Side-chain swaps in a minibinder against an acyl-CoA thioesterase

The target was an acyl-CoA thioesterase from Bacillales.

Target sequence: MAKPTYIVPSLEEWLKSFEFYSTVKVRYCETDMSGHVNNISYLVYLEQARGEYLLSLGAFNSSTTVVTADIWCHYHSEAFYADQLVVGVRVARLGNSSVDLEYCIIAAQDRRLVATAAGTIVMVDMQTKKPIPIPDPIRMSLNLS

Starting minibinder: DEERNDRLYQLIEERADGEEAEALIAIQAFRPLYSDEELVARFERKGVDPDIVREAIRIIDAQ

Predicted structure:
């Protein structure tokens, strides 16, 4: 299987749909004995980029937060110590309380597609942890991104 | 050549703050997907000086 089902209509067009990027330089502690990034580190990169994206939209405040419902990560090639990674985040679909997000990870120096992912987050009340409707200003910002 | 490869990193260090440095890295990653004009416009919307974007494109394309 060459591409996960969320990569539509093509890899090129899907990659062009990303507006938000963050970067991370692979550190030694994120690699195994062979110099390859371990699989858990990719999830850390995805969560960090998601946090930066949502923070840039004002999605975090004293009364609201998000919880992860799922994450589906596909590893296409390896990343190595000292690679400069670009992590893209985009909204694929908005529900009432949920956001379906998609991600790409590319090694910038040689443009390797390292990983792609998709997953759902749910907006919740910070205190009760119950789902809440996405606030209108945040919904508007998510639609524009 | 090796001197040209170093100029992208020099541009990142000399002219870019955190947001501009990230933009230059993203331009390197996604260069083949966009025309020059598309990249300039995309990053201008993000507040990146078009002259910095054009210089990065020139450096990347010379590699």
């Amino acid at each position: 299987m060459a591409k996960p089902t969320y990569i539509v209509p093509s890899l090129e067009e899907w990659l062009k749909s990303f507006e938000f990027y963050s970067t991370v330089k692979v550190r030694y502690c994120e690699t195994d004995m062979s110099g390859h990034v371990n699989n858990i580190s990719y999830l850390v990169y995805l969560e960090q980029a998601r946090g930066e994206y949502l923070l840039s939209l004002g999605a975090f405040n004293s009364s609201t937060t998000v919880v992860t419902a799922d994450i589906w990560c596909h590893y296409h090639s390896e990343a190595f110590y000292a690679d400069q990674l670009v992590v893209g985040v985009r909204v694929a679909r908005l529900g009432n309380s949920s956001v379906d997000l998609e991600y790409c990870i590319i090694a910038a120096q040689d443009r390797r597609l390292v990983a792609t992912a998709a997953g759902t987050i749910v907006m919740v009340d910070m205190q009760t942890k119950k789902p809440i409707p996405i606030p209108d200003p945040i919904r508007m910002s998510l639609n524009l991104s | 050549d090796e001197e040209r490869n170093d100029r992208l990193y020099q541009l990142i260090e000399e002219r870019a703050d955190g947001e501009e440095a990230e933009a230059l890295i993203a331009i390197q990653a996604f260069r083949p997907l966009y025309s020059d004009e598309e990249l300039v416009a995309r990053f201008e919307r993000k507040g990146v000086d078009p002259d910095i974007v054009r210089e990065a494109i020139r450096i990347i394309d010379a590699q």

Nothing here was measured at the bench; the structures and the outcomes were all computed predictions.

The first mutant carried F30->M in the binder's second helix, where the phenylalanine had rested against target L15, Y21, V86 and I106. Predicted affinity fell, and the starting sequence stayed as the working design. Methionine reached only Y21, and binder L33 lost touch with target E12. A thin, flexible chain probably could not fill this hydrophobic patch as the ring had.

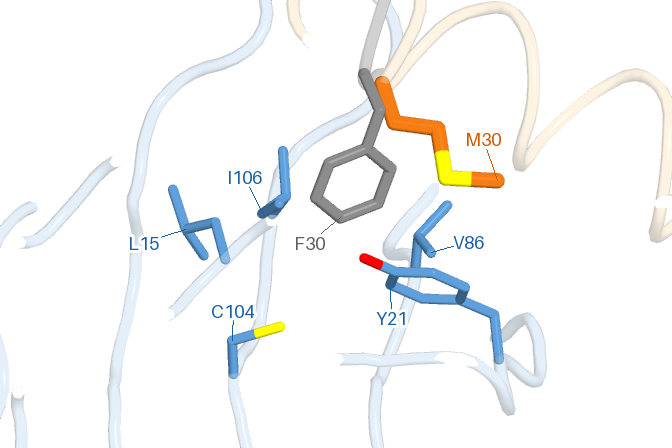
F30->M beside target L15, Y21, V86 and I106, with the old side chain gray, the new one orange and target residues blue. Each close-up shows one of several predicted models, with close polar atoms joined by dashes; some don't hold up in repeat predictions, and the text doesn't count them.

The same phenylalanine was next given a hydroxyl by F30->Y. The result was a large predicted loss. The model could not place the binder with confidence, so there were no new contacts to inspect. Most likely the patch had neither room for the extra oxygen nor a hydrogen-bond partner to offset burying it.

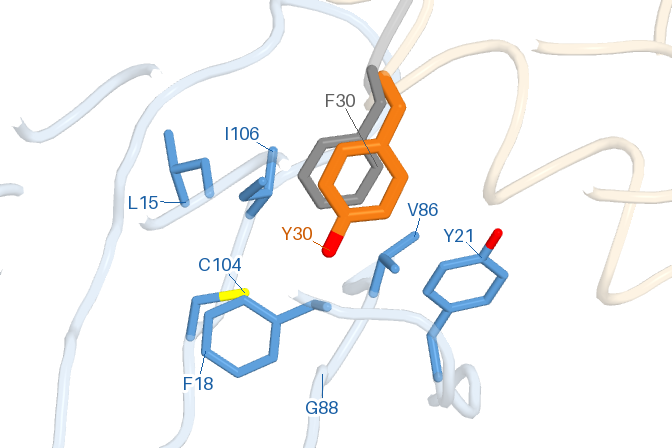
F30->Y among target L15, F18, Y21, V86 and I106.

I25->V, Q28->K and L33->I came together along helix 2. Binder I25 had touched target T23 and Q84, Q28 had lain on target A108 with its backbone hydrogen-bonded to R111, and L33 had met target E12, L15 and K16. The combination was predicted to be strongly deleterious, and no reliable pose emerged. Reshaping the aliphatic side chains may have loosened the packing, and lysine may have been repelled by R111, but these effects could not be separated.

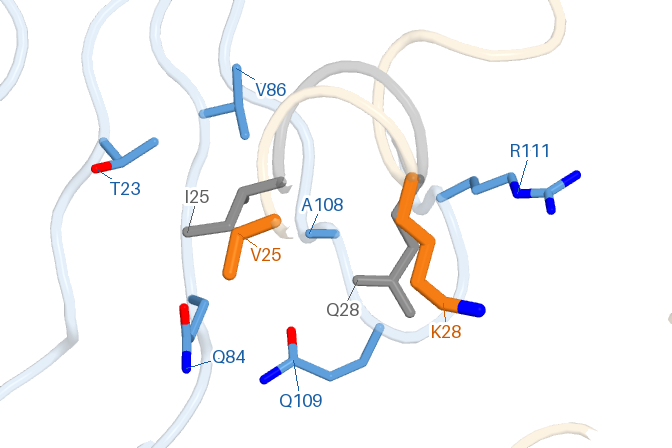
Q28->K and I25->V with target T23, Q84, A108 and R111.

Another mutant combined Q28->K, F30->Y and L33->I, altering the binder residues that faced target A108 and R111, the patch around Y21, and the helix bearing L15 and K16. It was far less likely to bind, by the model, and its placement was uncertain. Tyrosine had been damaging alone and could have accounted for this, so little was learned about its companions.

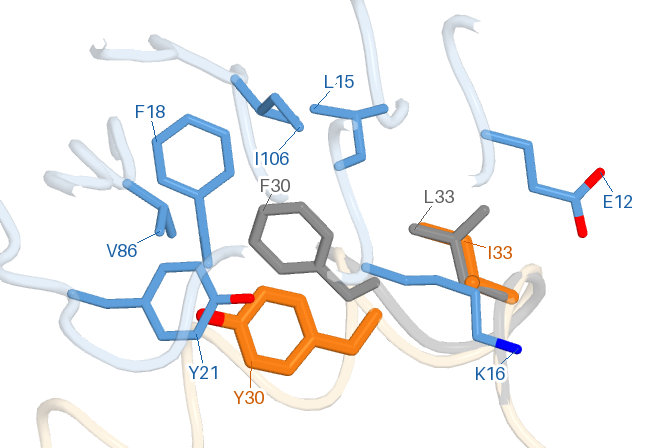
F30->Y and L33->I, laid onto the earlier design's pose, near target L15, K16, Y21 and I106.

E22->N replaced a binder glutamate that had hydrogen-bonded to both the backbone and side chain of target T23, while sitting near the like charge of target E52. The swap was predicted to be about neutral and was not kept. Asparagine still lay against T23 and bonded to its side chain, but the backbone bond was gone. Relief from charge repulsion may have balanced that loss.

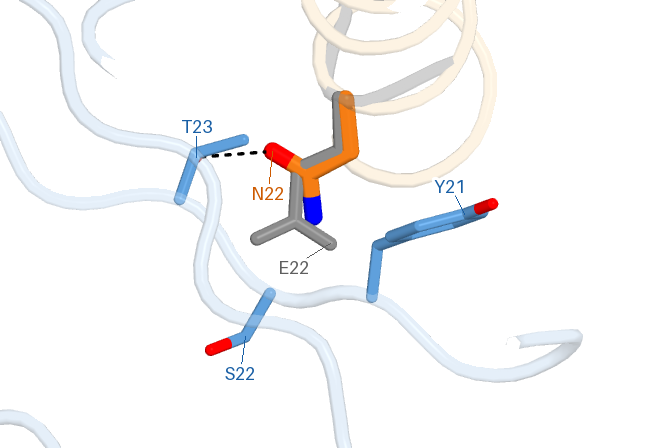
E22->N next to target Y21, S22 and T23.

I25->V, F30->R and L33->F changed the binder's hydrophobic contacts with target T23 and Q84, the Y21 patch, and the helix around L15, respectively. Predicted affinity fell sharply, leaving no trustworthy complex. Burying a charged arginine among nonpolar residues was a plausible cause, although the smaller valine or bulkier phenylalanine could also have contributed.

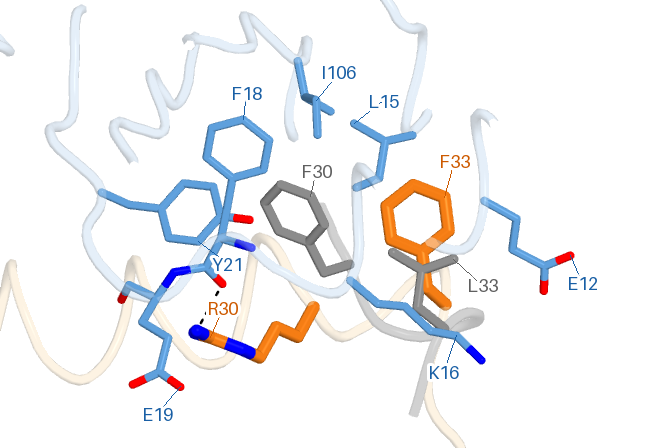
F30->R and L33->F with target E12, L15, K16, Y21 and I106.

A26->V enlarged a helix 2 alanine whose only target contact had been Y21. This mutant was a better predicted binder and became the working design. Valine kept Y21 and also reached target V86, while binder Q28 gained a hydrogen bond to the backbone of target Q109. The added methyl groups probably filled spare space one helical turn from binder F30, extending the hydrophobic core of the interface.

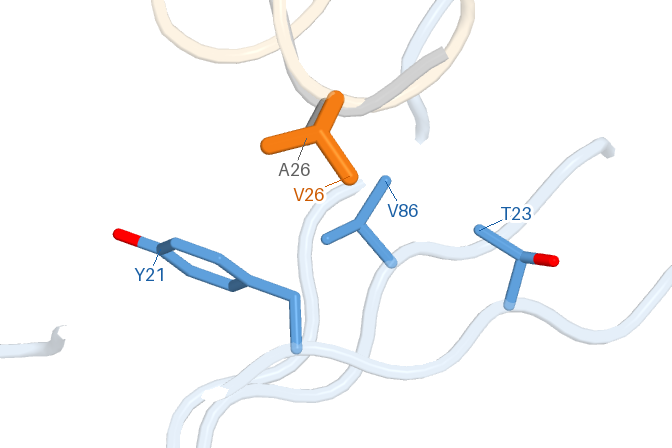
A26->V against target Y21, T23 and V86.

On that background came E2->R, Q28->E and P32->D. Binder E2, in the N-terminal loop, had lacked a steady partner; Q28 had contacted target A108, Q109 and R111; and P32 had leaned on R111. Predicted affinity rose, and all three swaps were carried forward. D32 formed a salt bridge with R111, E28 retained the A108 and R111 contacts but lost the bond to Q109, and R2 made no lasting contact. Placing acids near the arginine seemed the likeliest explanation, and removing a proline may have helped the helix, but none of the swaps was tested alone.

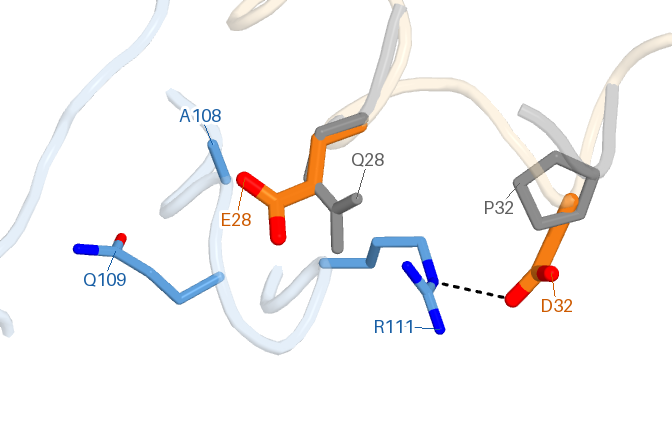
Q28->E and P32->D near target A108, Q109 and R111.

F30->N, D32->E and R45->Y were then tried together. In the working design, F30 had touched target Y21 and I106, D32 had paired with target R111, and R45 in helix 3 had formed a salt bridge with target E19. The mutant was a much poorer predicted binder, with no dependable pose. A small polar amide was presumably a bad substitute for the ring, while tyrosine removed a charge and glutamate changed the reach of another.

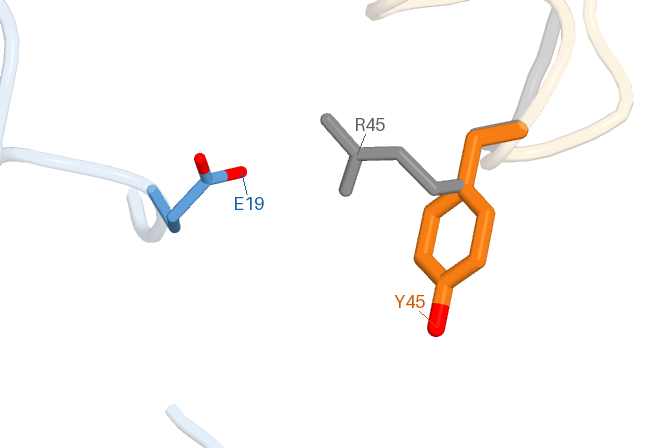
R45->Y, laid onto the earlier design's pose, beside target E19.

I60->Y put an aromatic ring in the binder's fourth helix, where isoleucine had only grazed target R111. The swap was predicted to be deleterious. Tyrosine likewise only brushed R111. Elsewhere, binder E28 and R31 picked up contacts with target Q109 and R111, respectively, and binder L33 came away from target K16. These scattered changes did not clearly explain the result.

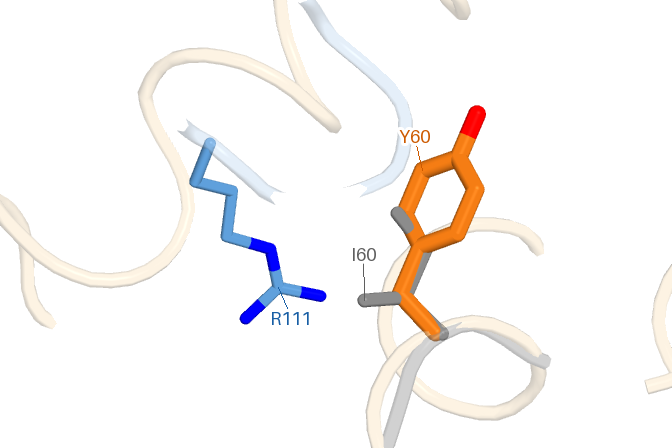
I60->Y near target R111.

The next mutant shortened three binder side chains through R4->N, E28->D and L33->A. R4 had hydrogen-bonded to the backbone of target Q109, close to the like charge of R111; E28 had met target A108 and R111; and L33 had covered target E12, L15 and K16. A large predicted loss followed, and the model settled on no convincing arrangement. Stripping the leucine from the target's helix was a reasonable suspect, though the other swaps may have shared the blame.

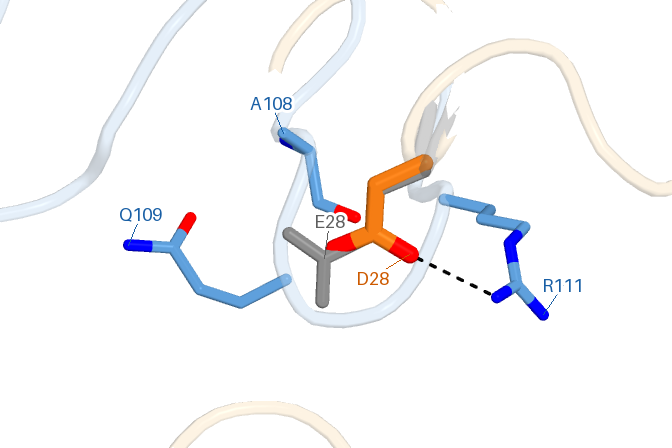
E28->D with target A108, Q109 and R111.

V26->Q exchanged the binder valine lying on target Y21 and V86 for a longer, polar residue. Predicted affinity dropped. Glutamine kept both contacts and hydrogen-bonded to target T23, while binder F30 and K46 gained packing on target V86 and Y21. However, binder E22 lost its hydrogen bonds to T23, and L33 lost target K16. The amide seemed to compete with E22, in a space better suited to a compact hydrophobic group.

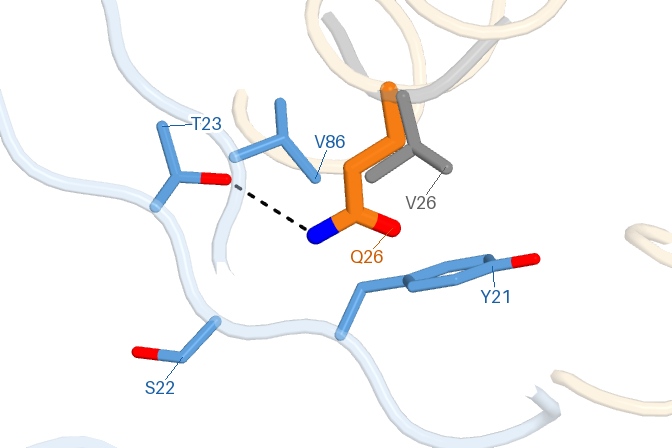
V26->Q among target Y21, S22, T23 and V86.

I25->T, R31->F and D32->K all fell in helix 2. Binder I25 had sat against target T23 and Q84, R31 had skimmed target R111, and D32 had made the salt bridge to it. By the model, this mutant was much less likely to bind. T25 and F31 had much the same contacts as their predecessors, and binder N5 and E28 now touched target Q109, but K32 pressed a positive charge against R111. Turning attraction into repulsion was the most evident liability, although the more polar threonine could also have mattered.

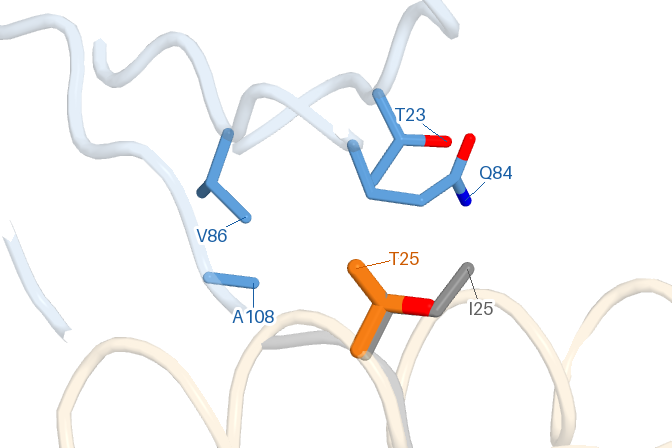
I25->T beside target T23, Q84, V86 and A108.

E28->Y replaced the binder glutamate that had rested on target A108 and bonded through its backbone to R111. The mutant was a poorer predicted binder. Tyrosine preserved those contacts and added target Q109. Binder L8 also reached Q109, and Y9 met target K25 and A82, but binder A29 lost target I106. The ring may have shifted the binder toward peripheral contacts at the expense of central packing, and it also removed an acid near R111.

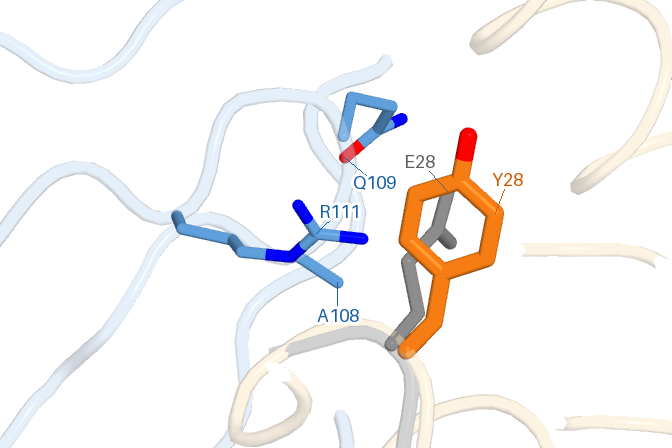
E28->Y against target A108, Q109 and R111.

I25->P introduced proline into helix 2, where isoleucine had contacted target T23 and Q84. This brought a predicted loss. Proline touched the same residues, but binder E22 no longer packed against T23 or bonded to its backbone. Lacking an amide hydrogen, proline probably distorted the helical turn that positioned E22.

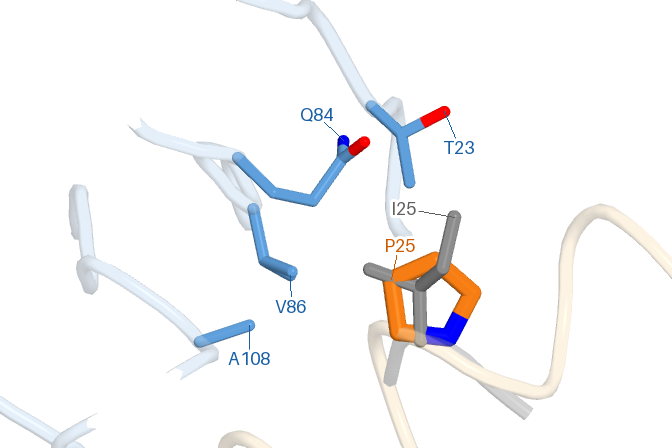
I25->P with target T23, Q84, V86 and A108.

D1->G removed the acidic side chain at the binder's N-terminus, which had made no persistent contact with the target. The swap was predicted to be beneficial and was kept. Glycine found no steady partner either, so the contacts did not explain the gain.

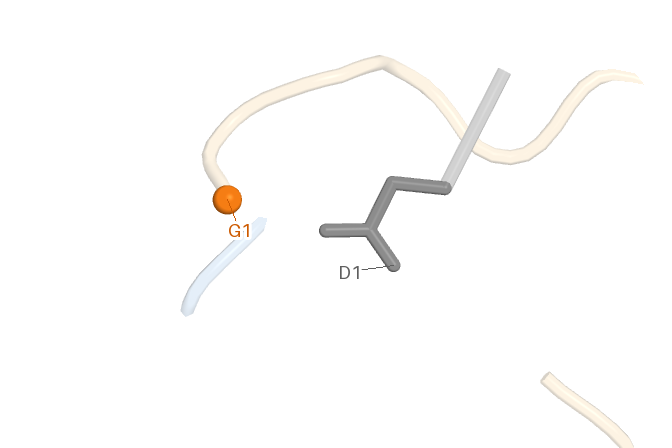
D1->G, with the old binder laid onto the new pose and no target residue close enough to draw.

That mutant was the best design overall, carrying D1->G, E2->R, A26->V, Q28->E and P32->D. It was a far better predicted binder than the start, with a confidently modelled interface in which binder R2 now touched target D110.

Final sequence: GRERNDRLYQLIEERADGEEAEALIVIEAFRDLYSDEELVARFERKGVDPDIVREAIRIIDAQ

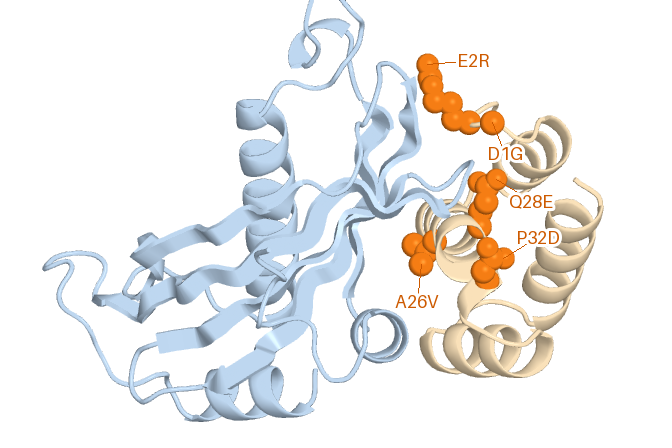
The whole final complex, with the target pale blue, the binder pale orange and side chains that differ from the start as orange spheres.

The predictions favored a binder whose second helix laid a closely fitted hydrophobic face across target L15, Y21, V86 and I106. Position 30 preferred phenylalanine to methionine or tyrosine, and position 26 preferred valine to either the smaller alanine or the longer, polar glutamine. Binder I25, A29 and L33 completed that face, although A29 was never varied and L33 changed only alongside other swaps.

Around this core, the favored design matched the target's charges and backbone groups. It placed acids at binder positions 28 and 32 near target R111, and basic R42 and K46 against target E19, while binder Y34 bonded to the backbone of target K16. Either glutamate or asparagine at position 22 served as a partner for target T23. The predictions argued against proline at 25 and tyrosine at 28 or 60 and, on the less direct evidence of combined swaps, against strongly polar residues at 30 or lysines facing target R111.